# Weighing substitutions in a minibinder against RPA-interacting protein A

How can a small protein cover a greasy surface that is bordered by charges? This site on RPA-interacting protein A from Xenopus laevis combines a helix bearing both hydrophobic and acidic side chains, strands with aromatic residues, and a nearby arginine. A binder has to bury nonpolar surface without stranding charged groups away from water.

Target sequence: MEAERRHRALYKGTTPPWKETYRKRCVERLKRNRSKLLDKFRQVGERIHGGVGGSFLVQEVMEEEWKAMQSENGSFPSMWKKEAFSQALNIMRDPDELATLEEIKQELLLEEKAMIEEFENILQFEEQCLDSVVELSTGDQIVCPVCNRNYLTVTSCFIVCQCGVYINTQSQGMSIEKLHSLLESSLTSHGYHCTKLPVFSVATELGGAASLFMSCQECDAMVVIL

The binder has 65 residues and meets the site with two helices.

Starting sequence: SSKRVKPILLVIEFLLKQNGFTANSLFRLERRALEKLEKKVKDPEEFEMMRRMIHEGVMEIYRNN

Here is the predicted structure of the unmutated complex.
């Protein structure tokens, strides 16, 4: 009995392979469902944020993966091949099996929490940006140095222009006054050694962050403004 | 009033590009922006004009995605 001998050998010193397989597949299923988790999190965040005890997806992921492994030829125990996850938990008496499933649940809860912390940062950033743009004064304006046609929208979070300039300034903090000072000092420093007007451009560096550059074709200067 | 509308629409469009577009996200951002704007714009007639302009811009974003 090849399958039975494999099961017995696995009992003798290690976590049964079906539990490790189940654990790994549950983690991957949770990660594949990131978009679904985000949608559920946004629903709660828009109405009531707080604690229905547990999770958004962990129970569902464990149930779905249990059903998936039941339908496969593999190491899934025959005693569980016909029991739904919730019923298997109700009748399961082996403390080691229950402890293992609880450990898997806790690992999934930690993974979900990490994704939810990322989502919380996204929502917080969105709120900051909306707060900043709603509070803008129409009197404080700088002409975009890249297109020279439009005014910049300058917030503590962003510098944006309808020409397509977008720079995240969350880490530096920004204001009209600070930006004006940066631009003026850069032009002044260039003027000490070159009489040509430099140009401004935006480039994305490794890591995805956009930066504003000043460069000059005559003297080959290139300066990062922000 | 119309000077505030374009920057708001630019920020909404950018946030959707950064974080992924869904219709739910677009209309959630519109609602959040309007709730904040209503607290800042005291003239009800001015607010209603801005709301209509923002919604028109949001519908254009929706149609283009």
């Amino acid at each position: 009995m090849e399958a039975e001998r494999r099961h017995r050998a696995l009992y003798k010193g290690t976590t049964p392979p079906w539990k490790e397989t189940y654990r790994k597949r549950c983690v991957e299923r949770l990660k594949r469902n990131r978009s679904k988790l985000l949608d559920k999190f946004r629903q709660v965040g828009e109405r009531i944020h707080g604690g229905v005890g547990g999770s958004f997806l962990v129970q569902e992921v464990m149930e779905e993966e249990w059903k998936a492994m039941q339908s496969e030829n593999g190491s899934f125990p025959s005693m569980w091949k016909k029991e739904a996850f919730s019923q298997a938990l109700n009748i399961m008496r082996d403390p080691d099996e229950l402890a293992t499933l609880e450990e898997i649940k806790q690992e999934l809860l930690l993974e979900e929490k990490a994704m939810i912390e990322e989502f919380e940062n996204i929502l917080q950033f969105e709120e900051q940006c909306l707060d900043s743009v709603v509070e803008l004064s129409t009197g404080d304006q700088i002409v975009c140095p890249v297109c020279n046609r439009n005014y910049l929208t300058v917030t503590s979070c962003f510098i944006v222009c309808q020409c397509g300039v977008y720079i995240n300034t969350q880490s530096q903090g920004m204001s009209i006054e600070k930006l004006h000072s940066l631009l003026e000092s850069s032009l002044t420093s260039h003027g000490y050694h070159c009489t040509k007007l430099p140009v401004f451009s935006v480039a994305t560096e490794l890591g995805g962050a956009a930066s504003l550059f000043m460069s000059c074709q005559e003297c080959d200067a290139m300066v990062v403004i922000l | 009033s119309s000077k505030r509308v374009k920057p708001i629409l630019l920020v909404i469009e950018f946030l959707l590009k950064q974080n992924g577009f869904t219709a739910n996200s677009l209309f959630r951002l519109e609602r959040r922006a309007l709730e904040k704007l209503e607290k800042k714009v005291k003239d009800p007639e001015e607010f209603e004009m801005m709301r209509r302009m923002i919604h028109e811009g949001v519908m254009e974003i929706y149609r283009n995605n």

All structures and binding changes described here are computed predictions, with no laboratory measurement behind them. Each variant is compared with the parent sequence, meaning the best design so far. Substitutions are always in the binder, and target residues are identified as such.

## P7L, V11F and K36H

Q: P7 rests on target L136 and T153, V11 meets target C129, V133 and F158, and K36 forms salt bridges with target E127 and D131. What happens when all three change?

A: Predicted binding is reduced. L7 and F11 find hydrophobic partners, while H36 trades the salt bridges for hydrogen bonds. Weaker charge pairing or crowding could be responsible, but the effects cannot be separated.

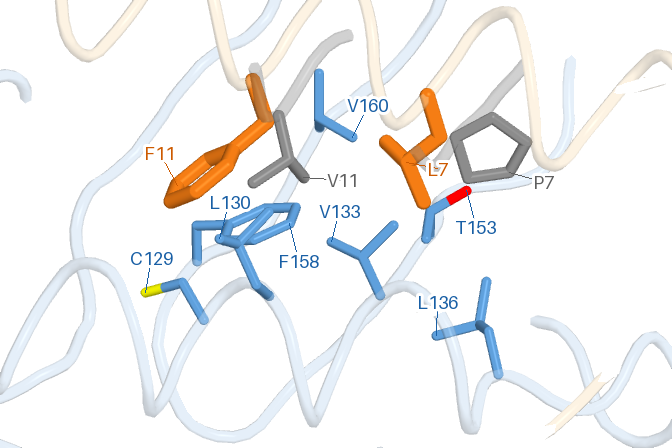
V11F and P7L near target C129, V133, T153 and F158, with old side chains gray, new ones orange and target residues blue. Throughout, dashed lines are the polar contacts of just the one model drawn; some don't hold up in repeat predictions, and the text doesn't count them.

## L29R

Q: L29, in the second helix, lies against target E126. What does a positive charge do here?

A: Predicted binding is essentially unchanged. R29 forms a salt bridge with target E126 while binder R28 loses its own, so one pairing may simply replace another.

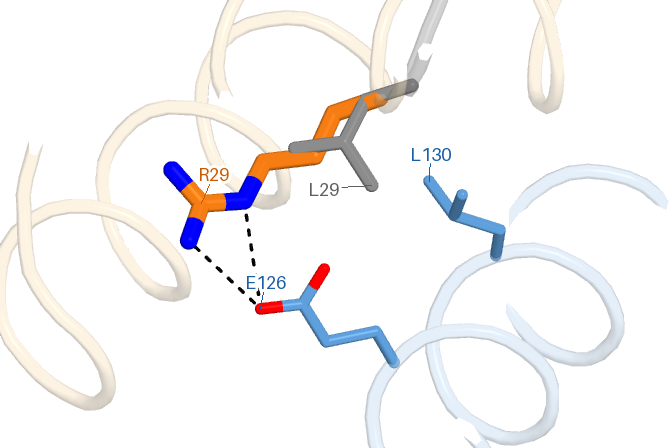
L29R beside target E126 and L130.

## S25L

Q: S25, also in the second helix, only grazes target R42. How does leucine compare?

A: Predicted binding is improved, and S25L enters the parent sequence. Leucine settles against target R42, probably covering the hydrocarbon portion of the arginine that serine hardly reaches. Binder F14 also gains contacts with target F125, I167 and N168.

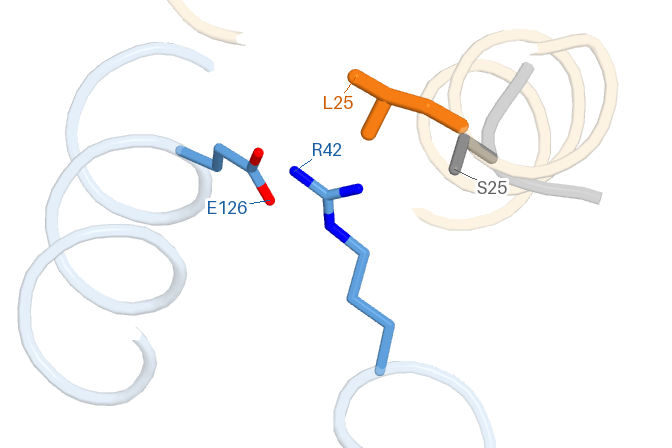
S25L beside target R42 and E126.

## K6R

Q: K6, in the first helix, makes marginal contact with target Q162. Does a different positive side chain matter?

A: The substitution leaves predicted binding about the same. R6 is just as loosely engaged, which suggests that this position contributes little.

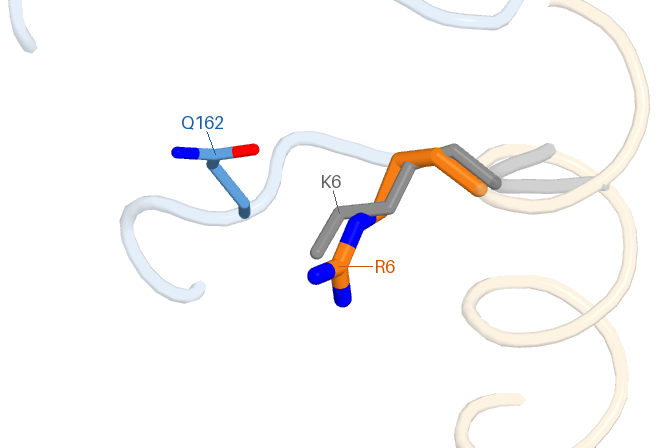
K6R near target Q162.

## L25H

Q: L25 leans on target R42. What follows when a polar ring takes its place?

A: Predicted binding is effectively unchanged, so leucine stays. H25 touches and hydrogen-bonds to target R42 and E126, while binder F14 loses target F125 and F158. These gains and losses may cancel.

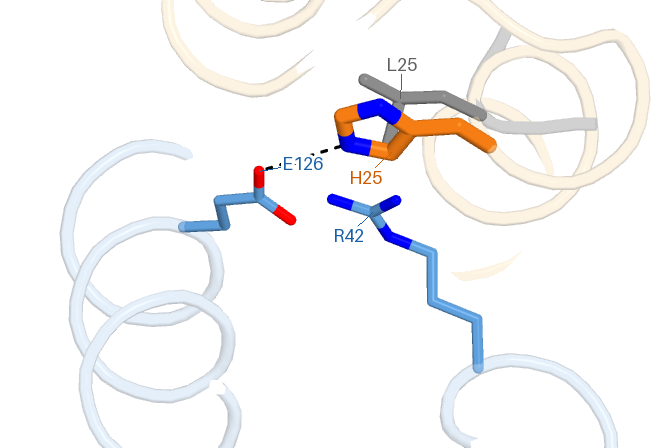
L25H with target R42 and E126.

## R4K, E13I and N19M

Q: In the first helix, R4 skims target V134 and L136, E13 hardly reaches target Y166, and N19 hydrogen-bonds to target E126. What is the net effect of replacing them?

A: There is no appreciable change in predicted binding. K4 bonds to the backbone of target V134, I13 meets target Y166, and M19 contacts target I122, F125 and E126. Losing the N19 hydrogen bond may offset these additions.

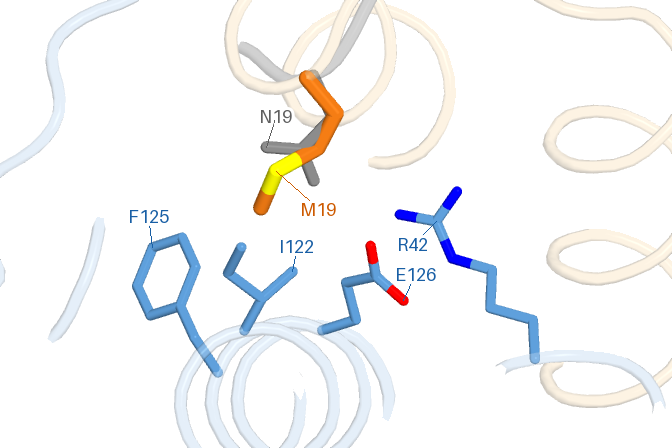
N19M among target R42, I122, F125 and E126.

## K3H, L25N and R32H

Q: K3 brushes target T138, L25 covers target R42, and R32 forms a salt bridge with target E127. How do two histidines and an asparagine fare?

A: Predicted binding is slightly reduced. H3 rests on target T138 and N25 hydrogen-bonds to target R42, but H32 holds target E127 by a hydrogen bond alone. Either the lost charge pair or the smaller nonpolar surface at position 25 could account for the dip.

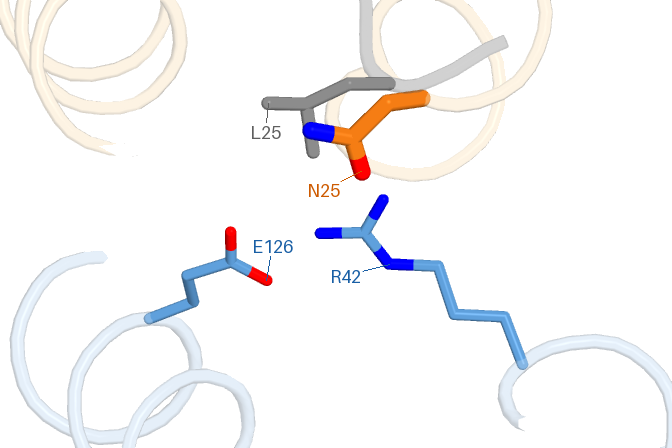
L25N beside target R42 and E126.

## P7Y

Q: P7, early in the first helix, touches target L136. What does a large aromatic side chain do here?

A: It reduces predicted binding. Y7 reaches target L136 and T153, but binder F14 loses target I167 and binder L25 loses target R42. The ring may shift the binder enough to disturb distant contacts.

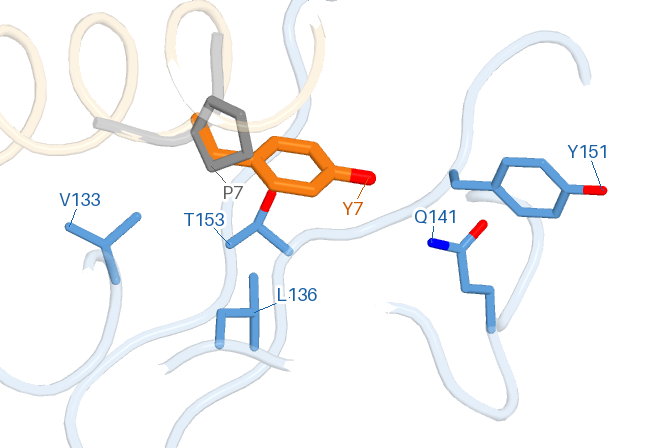
P7Y among target V133, L136, Y151 and T153.

## R28Y

Q: R28 lies along target R42 and forms salt bridges with target E126 and E127. What if it becomes tyrosine?

A: A slight reduction in predicted binding follows. Y28 keeps the contact with target R42, but a neutral ring cannot form the salt bridges, which is the likely cost in this parent sequence.

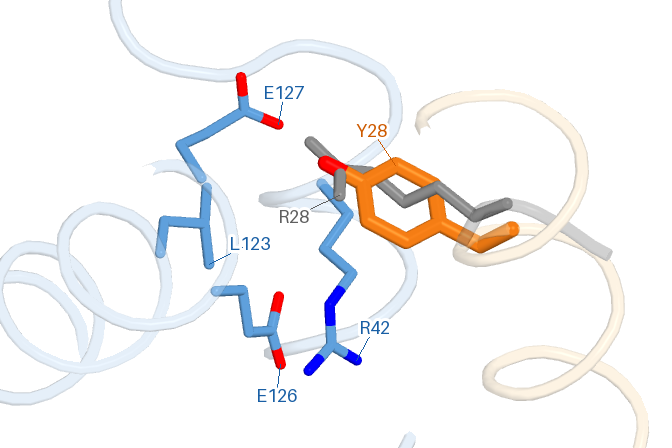
R28Y with target R42, L123, E126 and E127.

## P7L

Q: How does leucine, as a single substitution, compare with the proline resting on target L136?

A: Predicted binding is reduced. L7 touches target T153 in place of L136, and binder L10 and F14 lose target V160 and I167, respectively. Leucine generally suits helices, but here it seems to unsettle the fit against the target's strands.

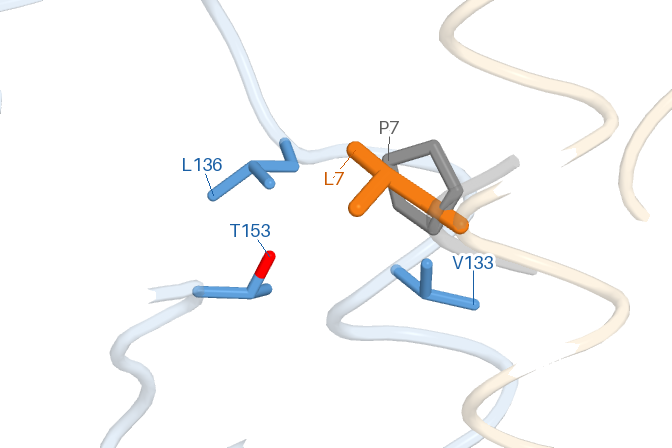
P7L near target V133, L136 and T153.

## L25R

Q: L25 contacts target R42, with target E126 nearby. How does arginine behave near these opposite charges?

A: The variant shows reduced predicted binding. R25 forms a salt bridge with target E126 but gives up target R42. Covering that arginine appears to be worth more than the added charge pair, and a positive side chain is poorly suited to the job.

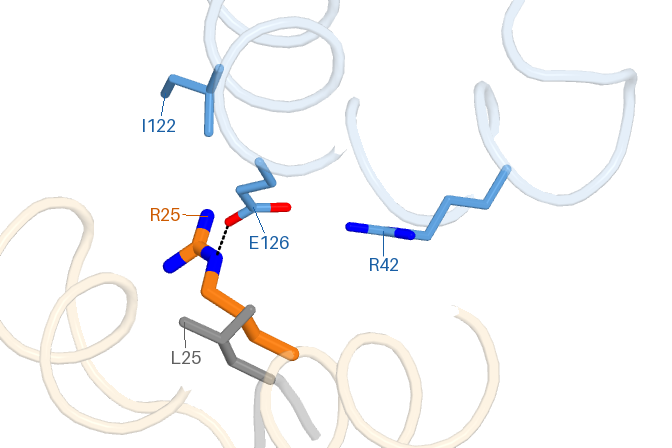
L25R with target R42, I122 and E126.

## F14W, N19K and L29M

Q: F14 nestles among target F125, F158, V160, Y166, I167 and N168, while N19 and L29 both contact target E126. What comes of changing all three?

A: Together they reduce predicted binding. W14 retains only target Y166, and K19 sits near the like charge of target R42, although M29 adds target L130. A poor tryptophan fit and charge repulsion are both plausible causes.

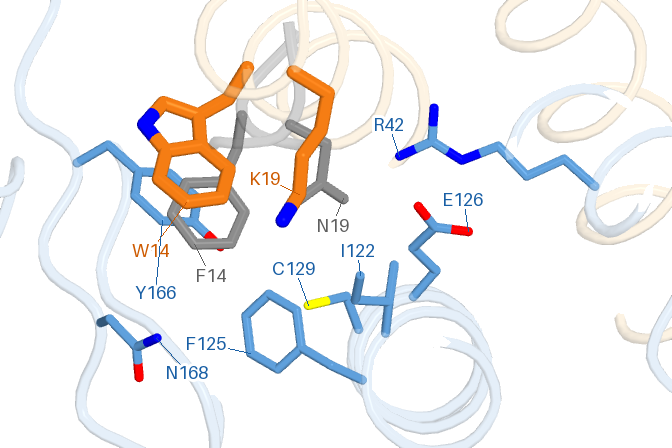
F14W and N19K with target R42, F125, E126 and Y166.

## L25Y

Q: What happens when tyrosine replaces the leucine lying against target R42?

A: Predicted binding is about unchanged, and the parent sequence keeps leucine. Y25 maintains contact with target R42 and hydrogen-bonds to target E126. As with histidine, a ring seems to cover the arginine adequately, with no net benefit from the extra bond.

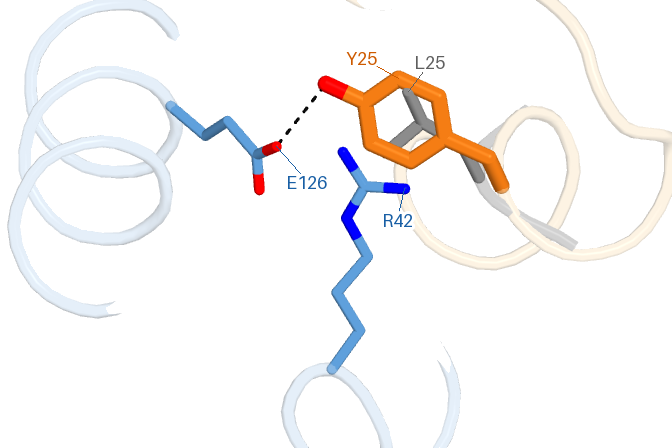
L25Y beside target R42 and E126.

## V11W, K17I and A33V

Q: V11 fits against target C129, V133 and F158, K17 rests on target Y166, and A33 grazes target L130 and V134. How do these hydrophobic replacements fare?

A: Predicted binding is greatly reduced. W11 and V33 both contact target L130, I17 has no lasting partner, and binder F14 loses target F125, F158 and I167. Tryptophan may wedge the first helix out of position, though no variant tests it alone.

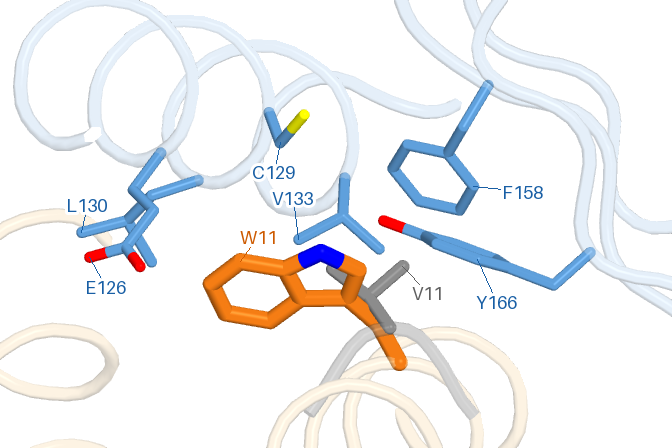
V11W among target C129, L130, V133 and F158.

## K6Q, L15E and K40Y

Q: K6 skims target Q162, L15 sits against target F125, E126, C129 and L130, and K40 forms a salt bridge with target E135. What does this redistribution of charge do?

A: Predicted binding is reduced. Q6 hydrogen-bonds to target Q162, but Y40 loses the salt bridge, and E15 gives up hydrophobic contacts while facing the negative target E126. Putting an acid in that patch is probably costly, although its share is uncertain.

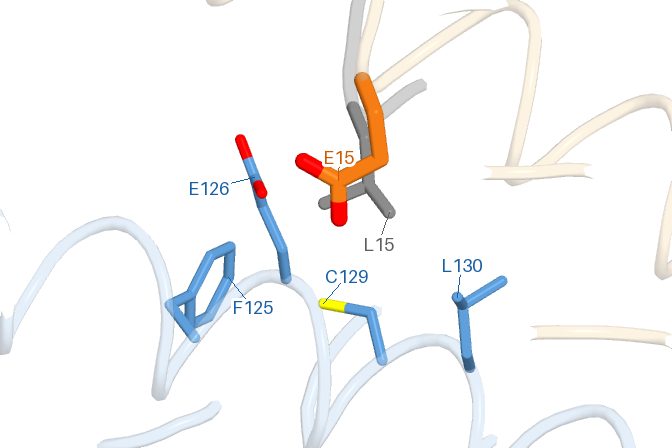
L15E among target F125, E126, C129 and L130.

## P7I

Q: P7 contacts target L136. How does the branched side chain of isoleucine compare?

A: Isoleucine reduces predicted binding. It touches target V133, L136 and T153, yet binder L10 loses target V160 and binder K40 loses its salt bridge to target E135. More local contact apparently comes at the expense of fit elsewhere.

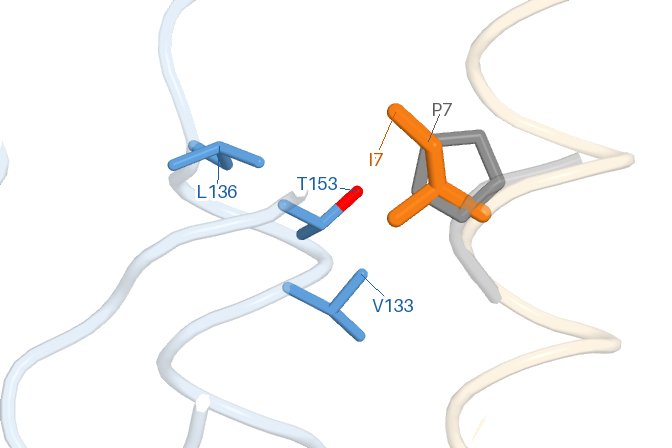
P7I near target V133, L136 and T153.

## R4K

Q: R4 sits at the fringe of target V134 and L136. What does lysine do without accompanying substitutions?

A: Predicted binding is slightly improved, and R4K joins S25L in the parent sequence. K4 hydrogen-bonds to the backbone of target V134, and binder E13 gains a hydrogen bond to target Y166. Lysine may be better placed to reach exposed carbonyls at the end of the target helix, a small benefit that E13I and N19M perhaps mask in the earlier combination.

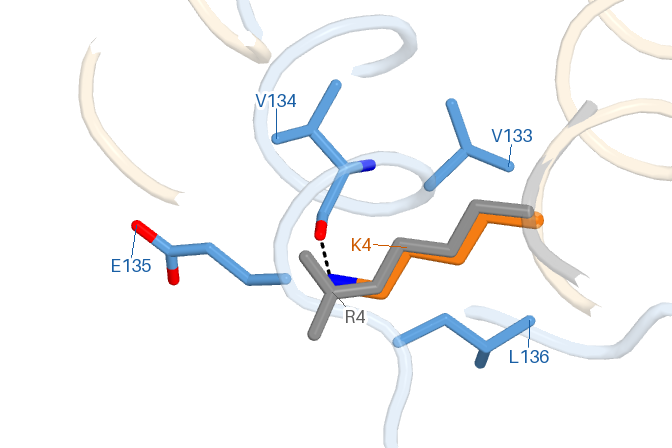
R4K beside target V133, V134, E135 and L136.

## K6Q, P7Q and R28Y

Q: K6 grazes target Q162, and P7 now only brushes target V133, L136 and T153. R28 contacts target R42, bonds to its backbone and pairs with target E46. What results from two glutamines and a tyrosine?

A: Predicted binding is improved, and all three substitutions are carried forward. Q6 remains peripheral, Q7 meets target T153, and Y28 lies on target R42. Binder K4 adds backbone hydrogen bonds to target V133 and L136, and binder N24 bonds to target D39.

Polar Q7 may let the first helix settle in a way that the hydrophobic replacements do not. Still, no single substitution can be credited, and R28Y alone is slightly unfavorable in an earlier parent sequence.

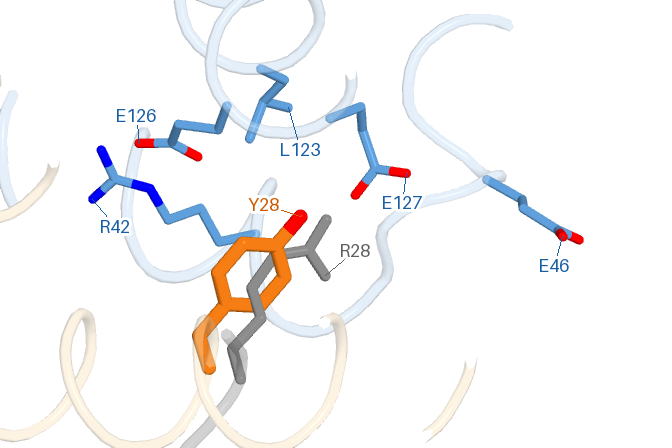
R28Y with target R42, E46, E126 and E127.

## F14H

Q: F14 spans target F125, F158, V160, Y166, I167 and N168. What does a smaller, more polar ring do?

A: Predicted binding is reduced, so phenylalanine stays. H14 keeps only target V160 and Y166, probably because it fills this largely hydrophobic pocket less well.

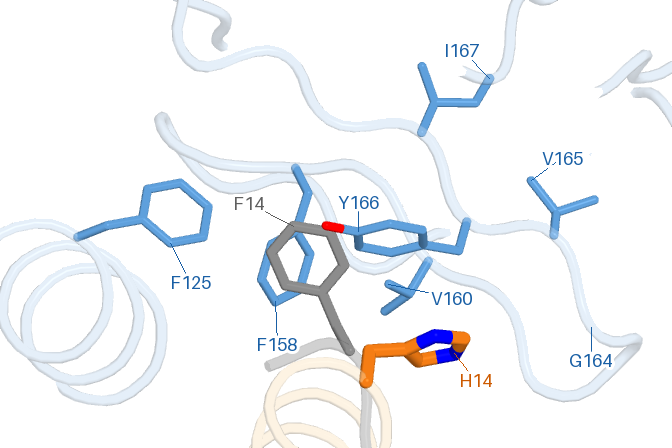
F14H among target F125, F158, V160, Y166 and I167.

## What this target asks of a binder

The best design of the series carries R4K, K6Q, P7Q, S25L and R28Y. Its predicted binding is greatly improved over the start, and its interface is modelled with confidence.

Final sequence: SSKKVQQILLVIEFLLKQNGFTANLLFYLERRALEKLEKKVKDPEEFEMMRRMIHEGVMEIYRNN

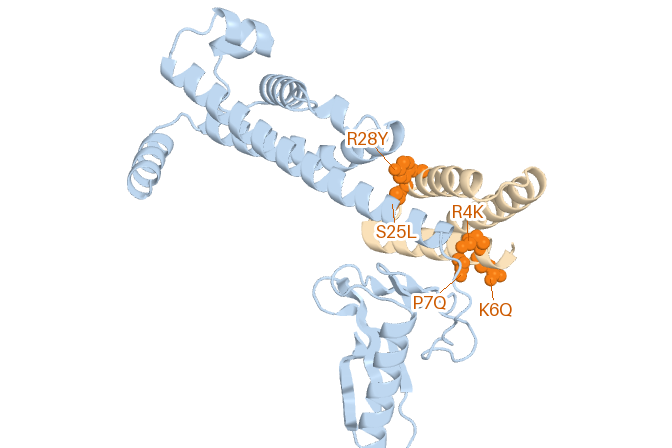
The final complex, with the target pale blue, the binder pale orange and side chains that differ from the start as orange spheres.

The predictions favor a closely fitted hydrophobic face on the binder's first helix, built from I8, L10, V11, F14 and L15. Phenylalanine is the preferred residue tested at position 14, where it links the target's helix and strands. Compact V11 and nonpolar L15 also look worth keeping, although that evidence comes from combined substitutions. Near the start of this helix, the favored arrangement has lysine at 4 reaching the target backbone and glutamines at 6 and 7, the latter pair supported only in combination with Y28.

On the second helix, the predictions favor a sizeable neutral side chain at 25 against target R42, with leucine, histidine and tyrosine performing similarly. They also favor retaining positive R32, K36 and K40 opposite target E127, D131 and E135. The choices to avoid are bulky hydrophobic residues at 7, histidine at 14 and arginine at 25, and probably also large rings at 11, tryptophan at 14 and like charges facing the target at 15 or 19.